Designing a minibinder against a PqqD family protein

The target, a PqqD family protein from Zetaproteobacteria, offers a surface where acidic side chains lie among hydrophobic patches and backbone groups available for hydrogen bonding. A binder has to cover the nonpolar parts without stranding polar groups away from water.

Target sequence: MSETFEIIVPEYPKRVDRLVCEELEEMGSYVYIHEDNGTTVTLNPTASAVFDMCDGEHRAEDMAGLIAETLGVEHAVALRDVNDVLAELSGFGFFQN

Starting binder, 81 residues: MDLSKLSKKELRELAKKKLKKQASMSKKEKKENIEREKKLAKKLGAEFKKIGIEVDENGEIVYDFGEVIKVKNAEALFAAQ

The predicted pose of the binder on its target:
Amino acid sequence: MSETFEIIVPEYPKRVDRLVCEELEEMGSYVYIHEDNGTTVTLNPTASAVFDMCDGEHRAEDMAGLIAETLGVEHAVALRDVNDVLAELSGFGFFQN
Amino acid sequence: MDLSKLSKKELRELAKKKLKKQASMSKKEKKENIEREKKLAKKLGAEFKKIGIEVDENGEIVYDFGEVIKVKNAEALFAAQ
Repeated sequence: MSETFEIIVPEYPKRVDRLVCEELEEMGSYVYIHEDNGTTVTLNPTASAVFDMCDGEHRAEDMAGLIAETLGVEHAVALRDVNDVLAELSGFGFFQN
Repeated sequence: MDLSKLSKKELRELAKKKLKKQASMSKKEKKENIEREKKLAKKLGAEFKKIGIEVDENGEIVYDFGEVIKVKNAEALFAAQ
């Protein structure tokens, strides 16, 4: 088997270029659609905030720092959450790098 | 919204706004949203995964900051609403 099943998260994750983002007001969540293959995720506001920061200029530590500062949670706690979100998004194919 | 048009500073402000929106929700609102999302995922045969960590006023870890619903295409998602 030449393909690995490992999830690789880039150090500076960058969203794919052809991505549509819409708010689902009734559920208070956000839909992101990968236009090349139709893969679609719905994220709550916290996970959406993480994905929005995936512009190729933020590390997971930078994202966790904003979360910790904004919500008053421990940085290590926020970082675990961020890493979990990034791993899922990477596995779904939402990063170009 | 077109995220590619936002600067790094603007993305960080948008992220802060979303974080505060989630944090300001009552426990009842969060529970209701989660139940709606679980029902939707079940109806679509989609994967529902809870991600994220929330702490209460006592410092105890309470999950539910993040949820991910993966569906095969958006048309099924919108039709199910």

All structures here are predicted, and every outcome is computed from them rather than measured. Each variant is built on and compared with the reference, the best design so far. Substitutions always belong to the binder.

1. How does p.Ala23Lys/p.Glu37Asn, in helices 1 and 2, compare with the starting design? It gives a large predicted loss. Binder Ala23 only grazes target Leu71, and Glu37 grazes target Met27 and Ser29. The variant cannot be placed reliably on the target, so its contacts offer no explanation.

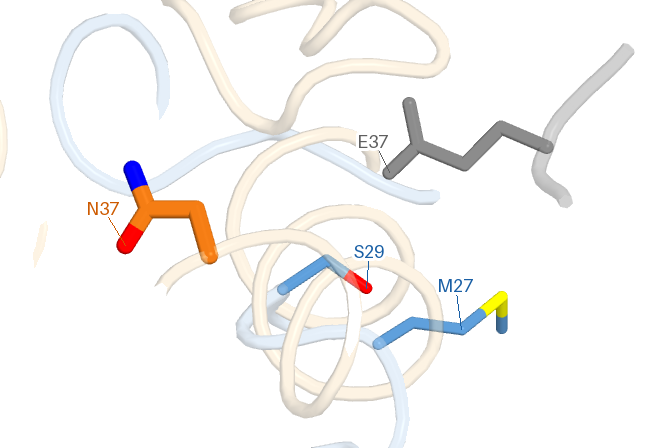
Close-up of p.Glu37Asn laid onto the earlier pose, with the old side chain gray, the new one orange, and target Met27 and Ser29 blue. These views use one predicted model apiece and draw its polar contacts as dashes; the description keeps to bonds found in a majority of the models.

2. What does p.Leu11Met/p.Leu77Arg do in helices 1 and 3? The variant ranks far lower. Binder Met11 keeps leucine's contact with target Asp55 and adds Asp52, but Arg77 gives up the packing on target Val31. A charged side chain is probably a poor partner for that valine, though the methionine may contribute to the loss.

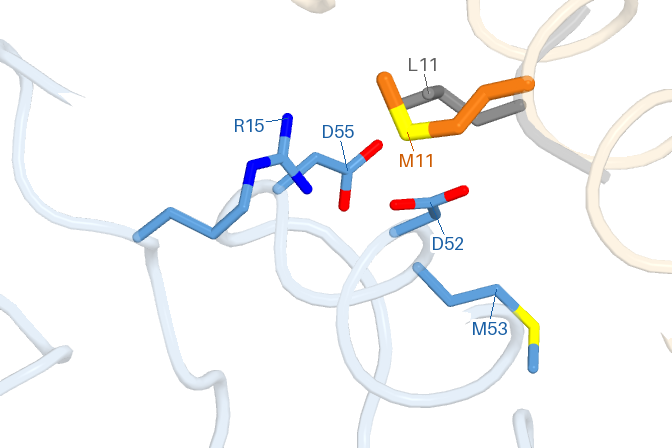
The p.Leu11Met site with target Arg15, Asp52, Met53 and Asp55.

3. What follows from p.Val68Leu/p.Asn73Asp, in strand 3 and the next loop? A predicted gain makes this the new reference. Binder Leu68 still rests on target Val41 and Leu43, while the valine's contact with Phe92 disappears. Asp73, like the asparagine, just brushes target Gly38 and Thr40. These contacts do not account for the gain.

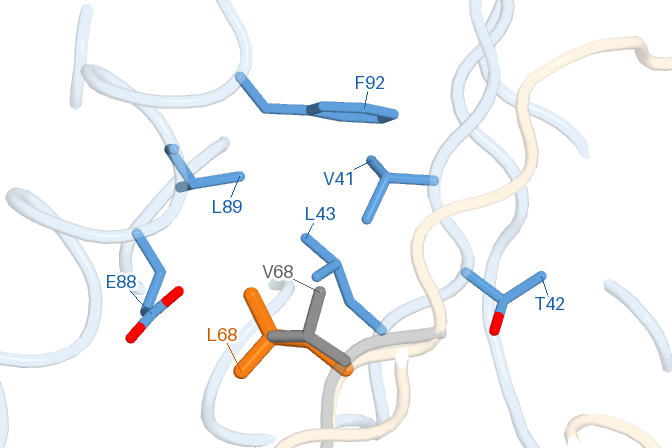
The p.Val68Leu site with target Val41, Leu43, Glu88 and Phe92.

4. How does p.Arg12Phe/p.Asp73Lys fare, in helix 1 and that same loop? It is predicted to destabilize the complex greatly, and no dependable pose emerges. In the reference, binder Arg12 hydrogen-bonds to target His58 and lies against Leu66. Phenylalanine cannot make that bond, and reversing the charge at peripheral position 73 may also be unfavorable near this acidic target.

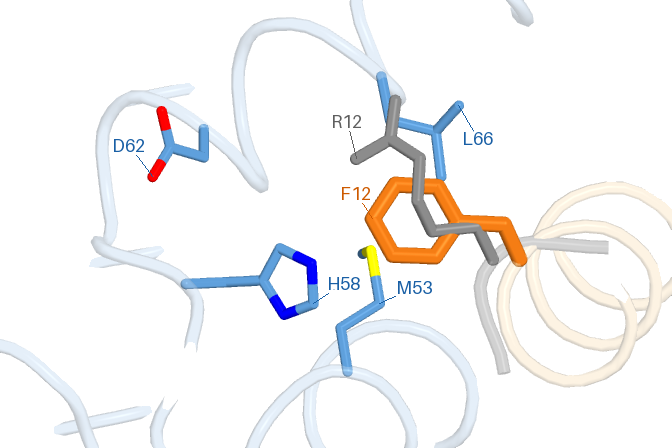
The p.Arg12Phe site with target Met53, His58, Asp62 and Leu66.

5. What happens with p.Lys18Trp/p.Phe65His, in helix 1 and strand 3? The predicted loss is large. Binder Trp18 keeps the lysine's packing, but trades its salt bridge with target Asp52 for a hydrogen bond and drops the bonds to Tyr32 and Ser48. His65 hydrogen-bonds to target Asp81 yet abandons the phenylalanine's packing on Thr46, Val50, Ile67, Val82 and Val85. Either the lost charge pair or the lost hydrophobic cover could be responsible.

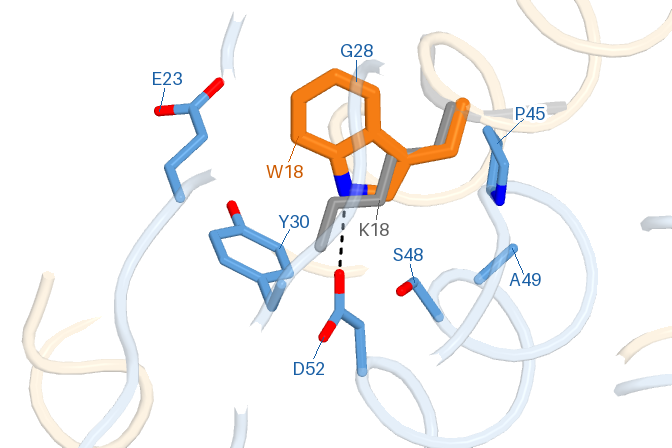
The p.Lys18Trp site with target Tyr30, Pro45, Ser48, Ala49 and Asp52.

6. Where does p.Asn33Asp/p.Ala74Gly, in helices 2 and 3, rank? Far lower than the reference. Binder residue 33 skims target Met27 in both forms. Ala74 touches target Ile33 and hydrogen-bonds through its backbone to Thr40, whereas Gly74 holds no stable contact. Glycine may loosen the helix, although the added negative charge could matter too.

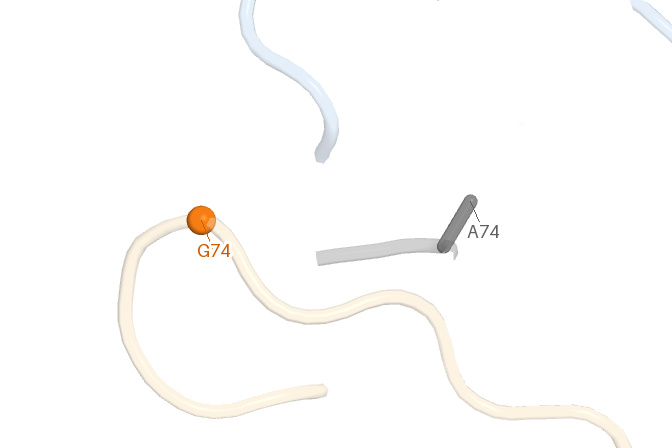
The p.Ala74Gly site, with the old binder laid onto the new pose and no target residue near enough to draw.

7. What is the effect of p.Gln22Leu/p.Gly66Asn, in helix 1 and strand 3? The pair is predicted to destabilize the complex strongly. Binder Leu22 sits on target Pro45 as glutamine does, and residue 66 remains at the fringe of target Asn44. Elsewhere, binder Lys21 loses its hydrogen bond to target Tyr30. The local contacts explain little, but asparagine may resist a backbone shape that glycine allows.

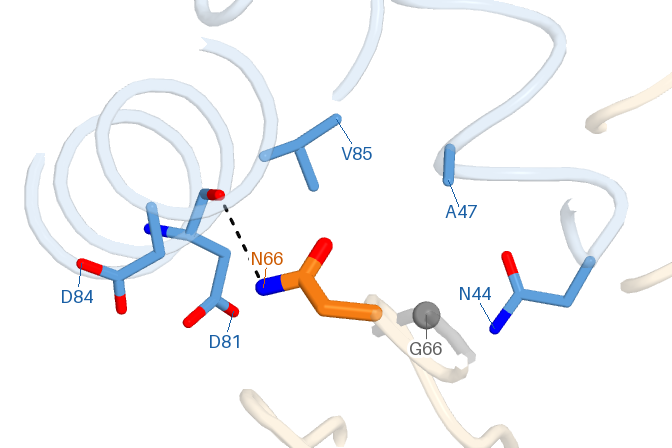
The p.Gly66Asn site with target Asn44, Ala47, Asp81 and Val85.

8. What comes of p.Leu3Val/p.Gly66Asp, in the N-terminal loop and strand 3? There is a large predicted loss. Binder Leu3 nestles against target Arg15, Cys21 and Asp52, while the shorter valine scarcely reaches the surface. Asp66 makes no lasting contact, the pose shifts, and binder Arg12 loses its bond to target His58. Both replacements of Gly66 accompany losses, suggesting a preference for glycine, though neither is tested alone.

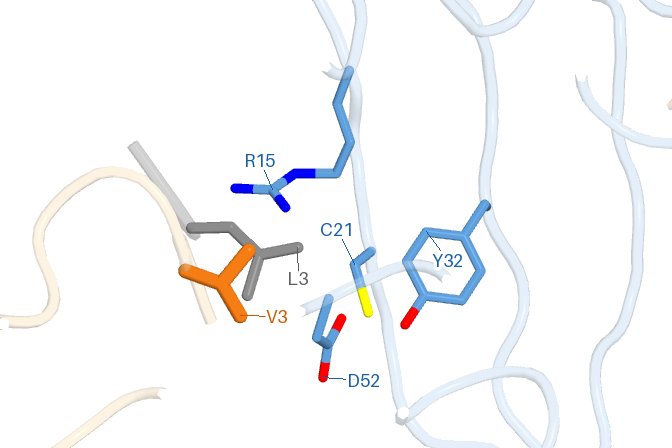
The p.Leu3Val site with target Arg15, Cys21, Tyr32 and Asp52.

9. How does p.Glu37Asn/p.Glu67Trp perform, in helix 2 and strand 3? It is predicted to stabilize the complex and becomes the reference. Binder Asn37 hydrogen-bonds to the backbone of target Met27, where glutamate simply packs. Trp67 gives up a side-chain bond to target Asn44, keeps the backbone bonds, and spreads across Ser29, Thr42 and Leu43. Broader packing and less negative charge may both help. Asn37 also appears in variant 1, so that loss probably involves Lys23.

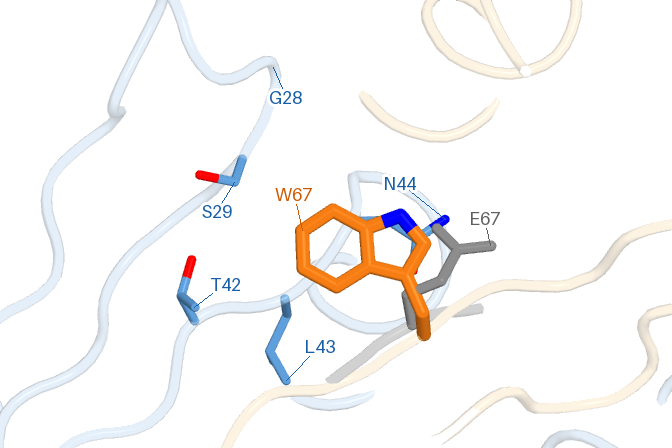
The p.Glu67Trp site with target Ser29, Thr42, Leu43 and Asn44.

10. What do the strand 3 neighbors p.Ile69Phe/p.Lys70Glu bring? This variant ranks higher and is carried forward as the reference. Binder Phe69 preserves the backbone pairing and packing with target Thr42. Glu70 retains contact with target Phe92 and adds Thr39. Nearby, binder Ala74 exchanges its contacts with target Ile33 and Thr40 for a backbone bond to Gly38. The end of the strand may sit better, but the credit cannot be divided.

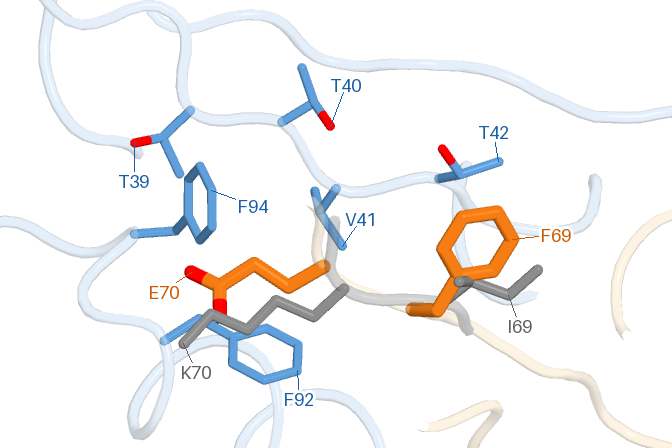
The p.Ile69Phe/p.Lys70Glu sites with target Thr39, Val41, Thr42 and Phe92.

11. What results from p.Ala23Gln/p.Phe65Pro, in helix 1 and strand 3? The predicted loss is large, with no trustworthy pose. Proline lacks both a backbone NH and the aromatic ring with which binder Phe65 covers target Val50, Ile67, Val82 and Val85. As with histidine, losing that cover is a plausible cause. Ala23, on the edge of target Leu71, is also enlarged again, which clouds the attribution.

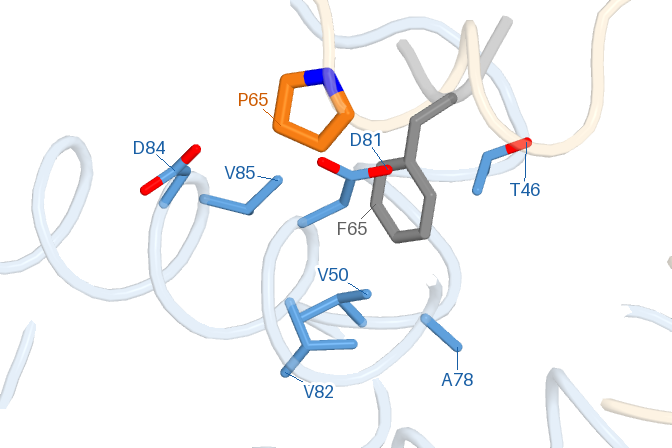
The p.Phe65Pro site laid onto the earlier pose, with target Thr46, Val50, Val82 and Val85.

12. How is the ranking affected by p.Lys8Asp/p.Tyr63Asn, in helix 1 and strand 3? The variant ranks far lower and its placement is uncertain. In the reference, binder Lys8 hydrogen-bonds to the backbone of target Glu57, while Tyr63 rests on target Val77 and bonds to Asp81. Aspartate may be repelled by the acidic loop, and asparagine may be too short to replace tyrosine.

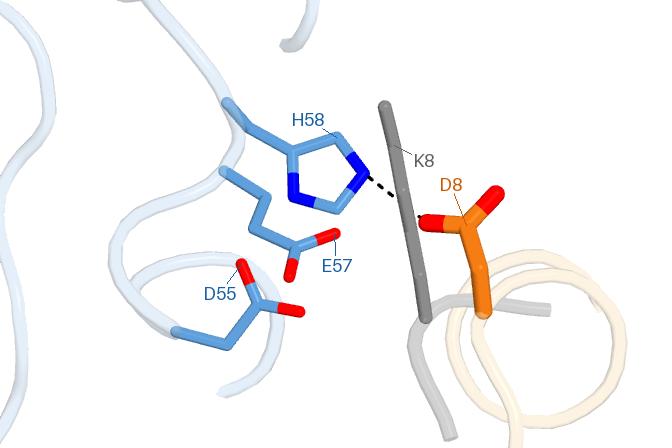
The p.Lys8Asp site with target Asp55, Glu57 and His58.

13. What about p.Lys20Leu/p.Lys49His, in helix 1 and strand 1? The ranking is essentially unchanged, and the reference stays. Binder Leu20 leans on target Thr70 as lysine does. His49 replaces the salt bridge to target Glu88 with a hydrogen bond and still touches Phe92. Neither positive charge seems essential, unless opposing effects cancel.

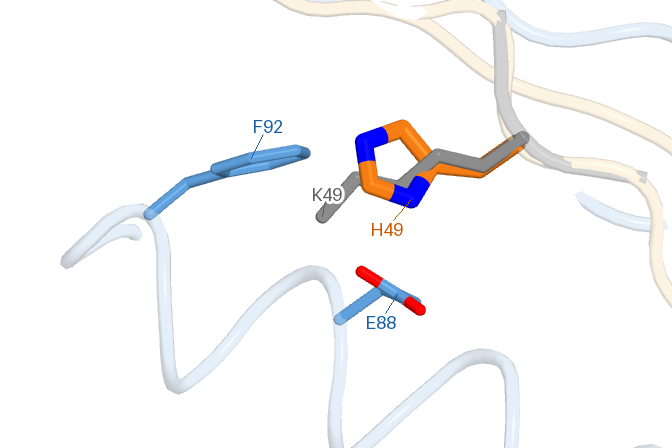
The p.Lys49His site with target Glu88 and Phe92.

14. How does p.Phe69Val/p.Leu77Val compare, in strand 3 and helix 3? It is predicted to destabilize the complex substantially. Binder Val69 keeps the backbone bond to target Thr42 but no longer packs on it. Val77 makes only glancing contact with target Val31 and Thr40, which leucine covers. Both valines appear too short, and Arg77's earlier loss of contact suggests that position 77 needs nonpolar character as well as reach.

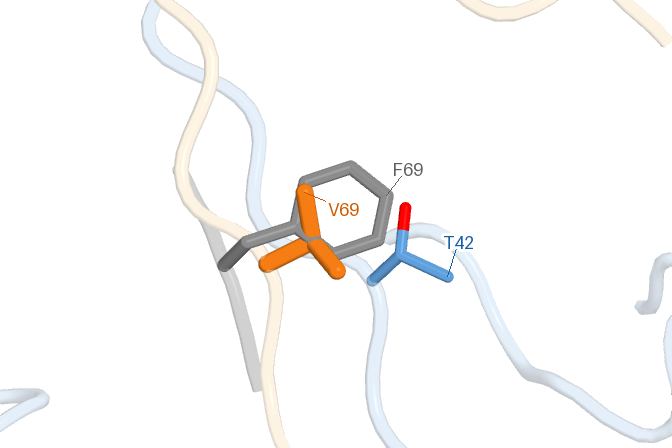
The p.Phe69Val site with target Thr42.

15. What does p.Gly66Pro/p.Leu68Ser do within strand 3? A large predicted loss follows. Binder Pro66 stays marginal to target Asn44, and Ser68 largely loses the leucine's packing on target Leu43, Glu88 and Phe92. Serine probably leaves this patch poorly covered, while proline may distort the strand where glycine lets it flex.

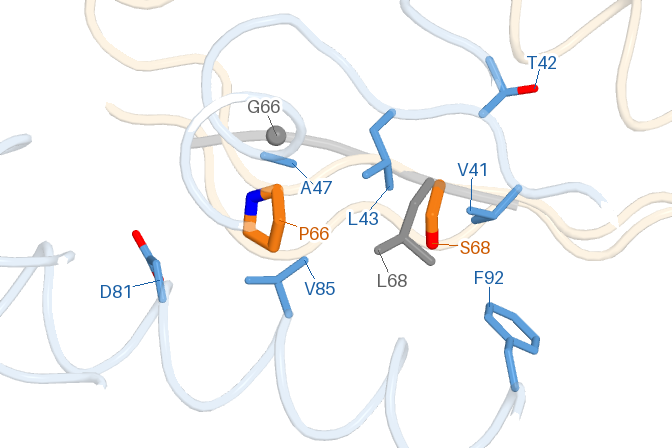
The p.Gly66Pro/p.Leu68Ser sites with target Val41, Leu43, Asp81 and Phe92.

16. What is the outcome of p.Lys18Arg/p.Leu19Trp, side by side in helix 1? It ranks lower. Binder Arg18 keeps the salt bridge with target Asp52 and the hydrogen bonds, but loses packing on Ser48 and Ala49. Trp19 retains the leucine's contacts, adds target Met53 and Leu66, and bonds to the backbone of Thr46. The added contacts do not explain a loss, though the bulkier pair may crowd the helix.

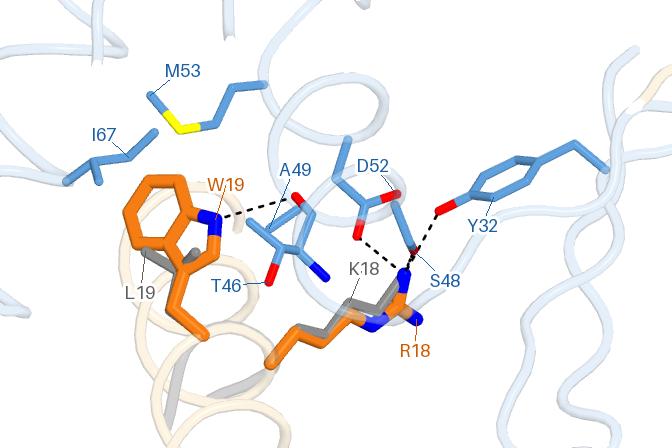
The p.Lys18Arg/p.Leu19Trp sites with target Thr46, Ser48, Ala49, Asp52 and Met53.

The best design overall is variant 10, which carries p.Glu37Asn/p.Glu67Trp/p.Val68Leu/p.Ile69Phe/p.Lys70Glu/p.Asn73Asp. It ranks far higher than the start, and its interface is predicted with confidence.

Final binder: MDLSKLSKKELRELAKKKLKKQASMSKKEKKENIERNKKLAKKLGAEFKKIGIEVDENGEIVYDFGWLFEVKDAEALFAAQ

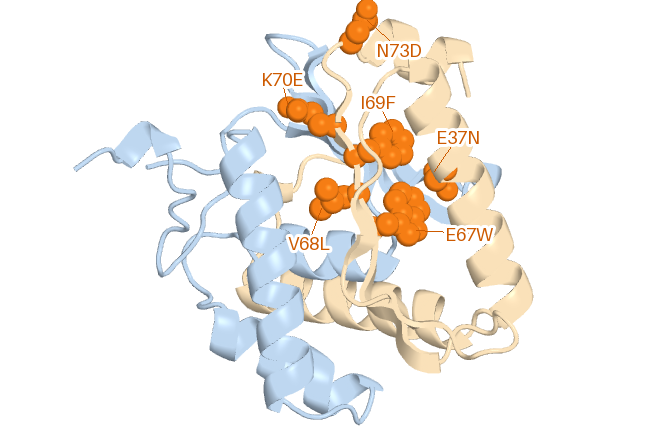
The final complex, with the target pale blue, the binder pale orange, and side chains that differ from the start as orange spheres.

What does this target want from a binder? Since substitutions come in pairs, preferences at single positions are inferences. The predictions favor a strand that pairs with the target backbone at Thr40, Thr42 and Asn44 and carries substantial nonpolar side chains: binder Phe65 over target Val50, Ile67 and Val85, Trp67 across Ser29 and Thr42, Leu68 on Leu43, and Phe69 on Thr42. Binder Gly66 and Tyr63 are best kept.

Along helix 1, the predictions favor binder Lys8 by target Glu57, Arg12 at His58, Lys18 paired with Asp52, Leu19 on Ile67 and Leu71, and a small Ala23. Binder Leu3 and Leu77 supply nonpolar reach on the flanks, and Asn37 bonds to the backbone of target Met27, while positions 20 and 49 look tolerant. They disfavor shrinking the hydrophobic anchors or making them polar, putting proline in the pairing strand, placing an acid beside target Glu57, and enlarging binder positions 18 and 19 together.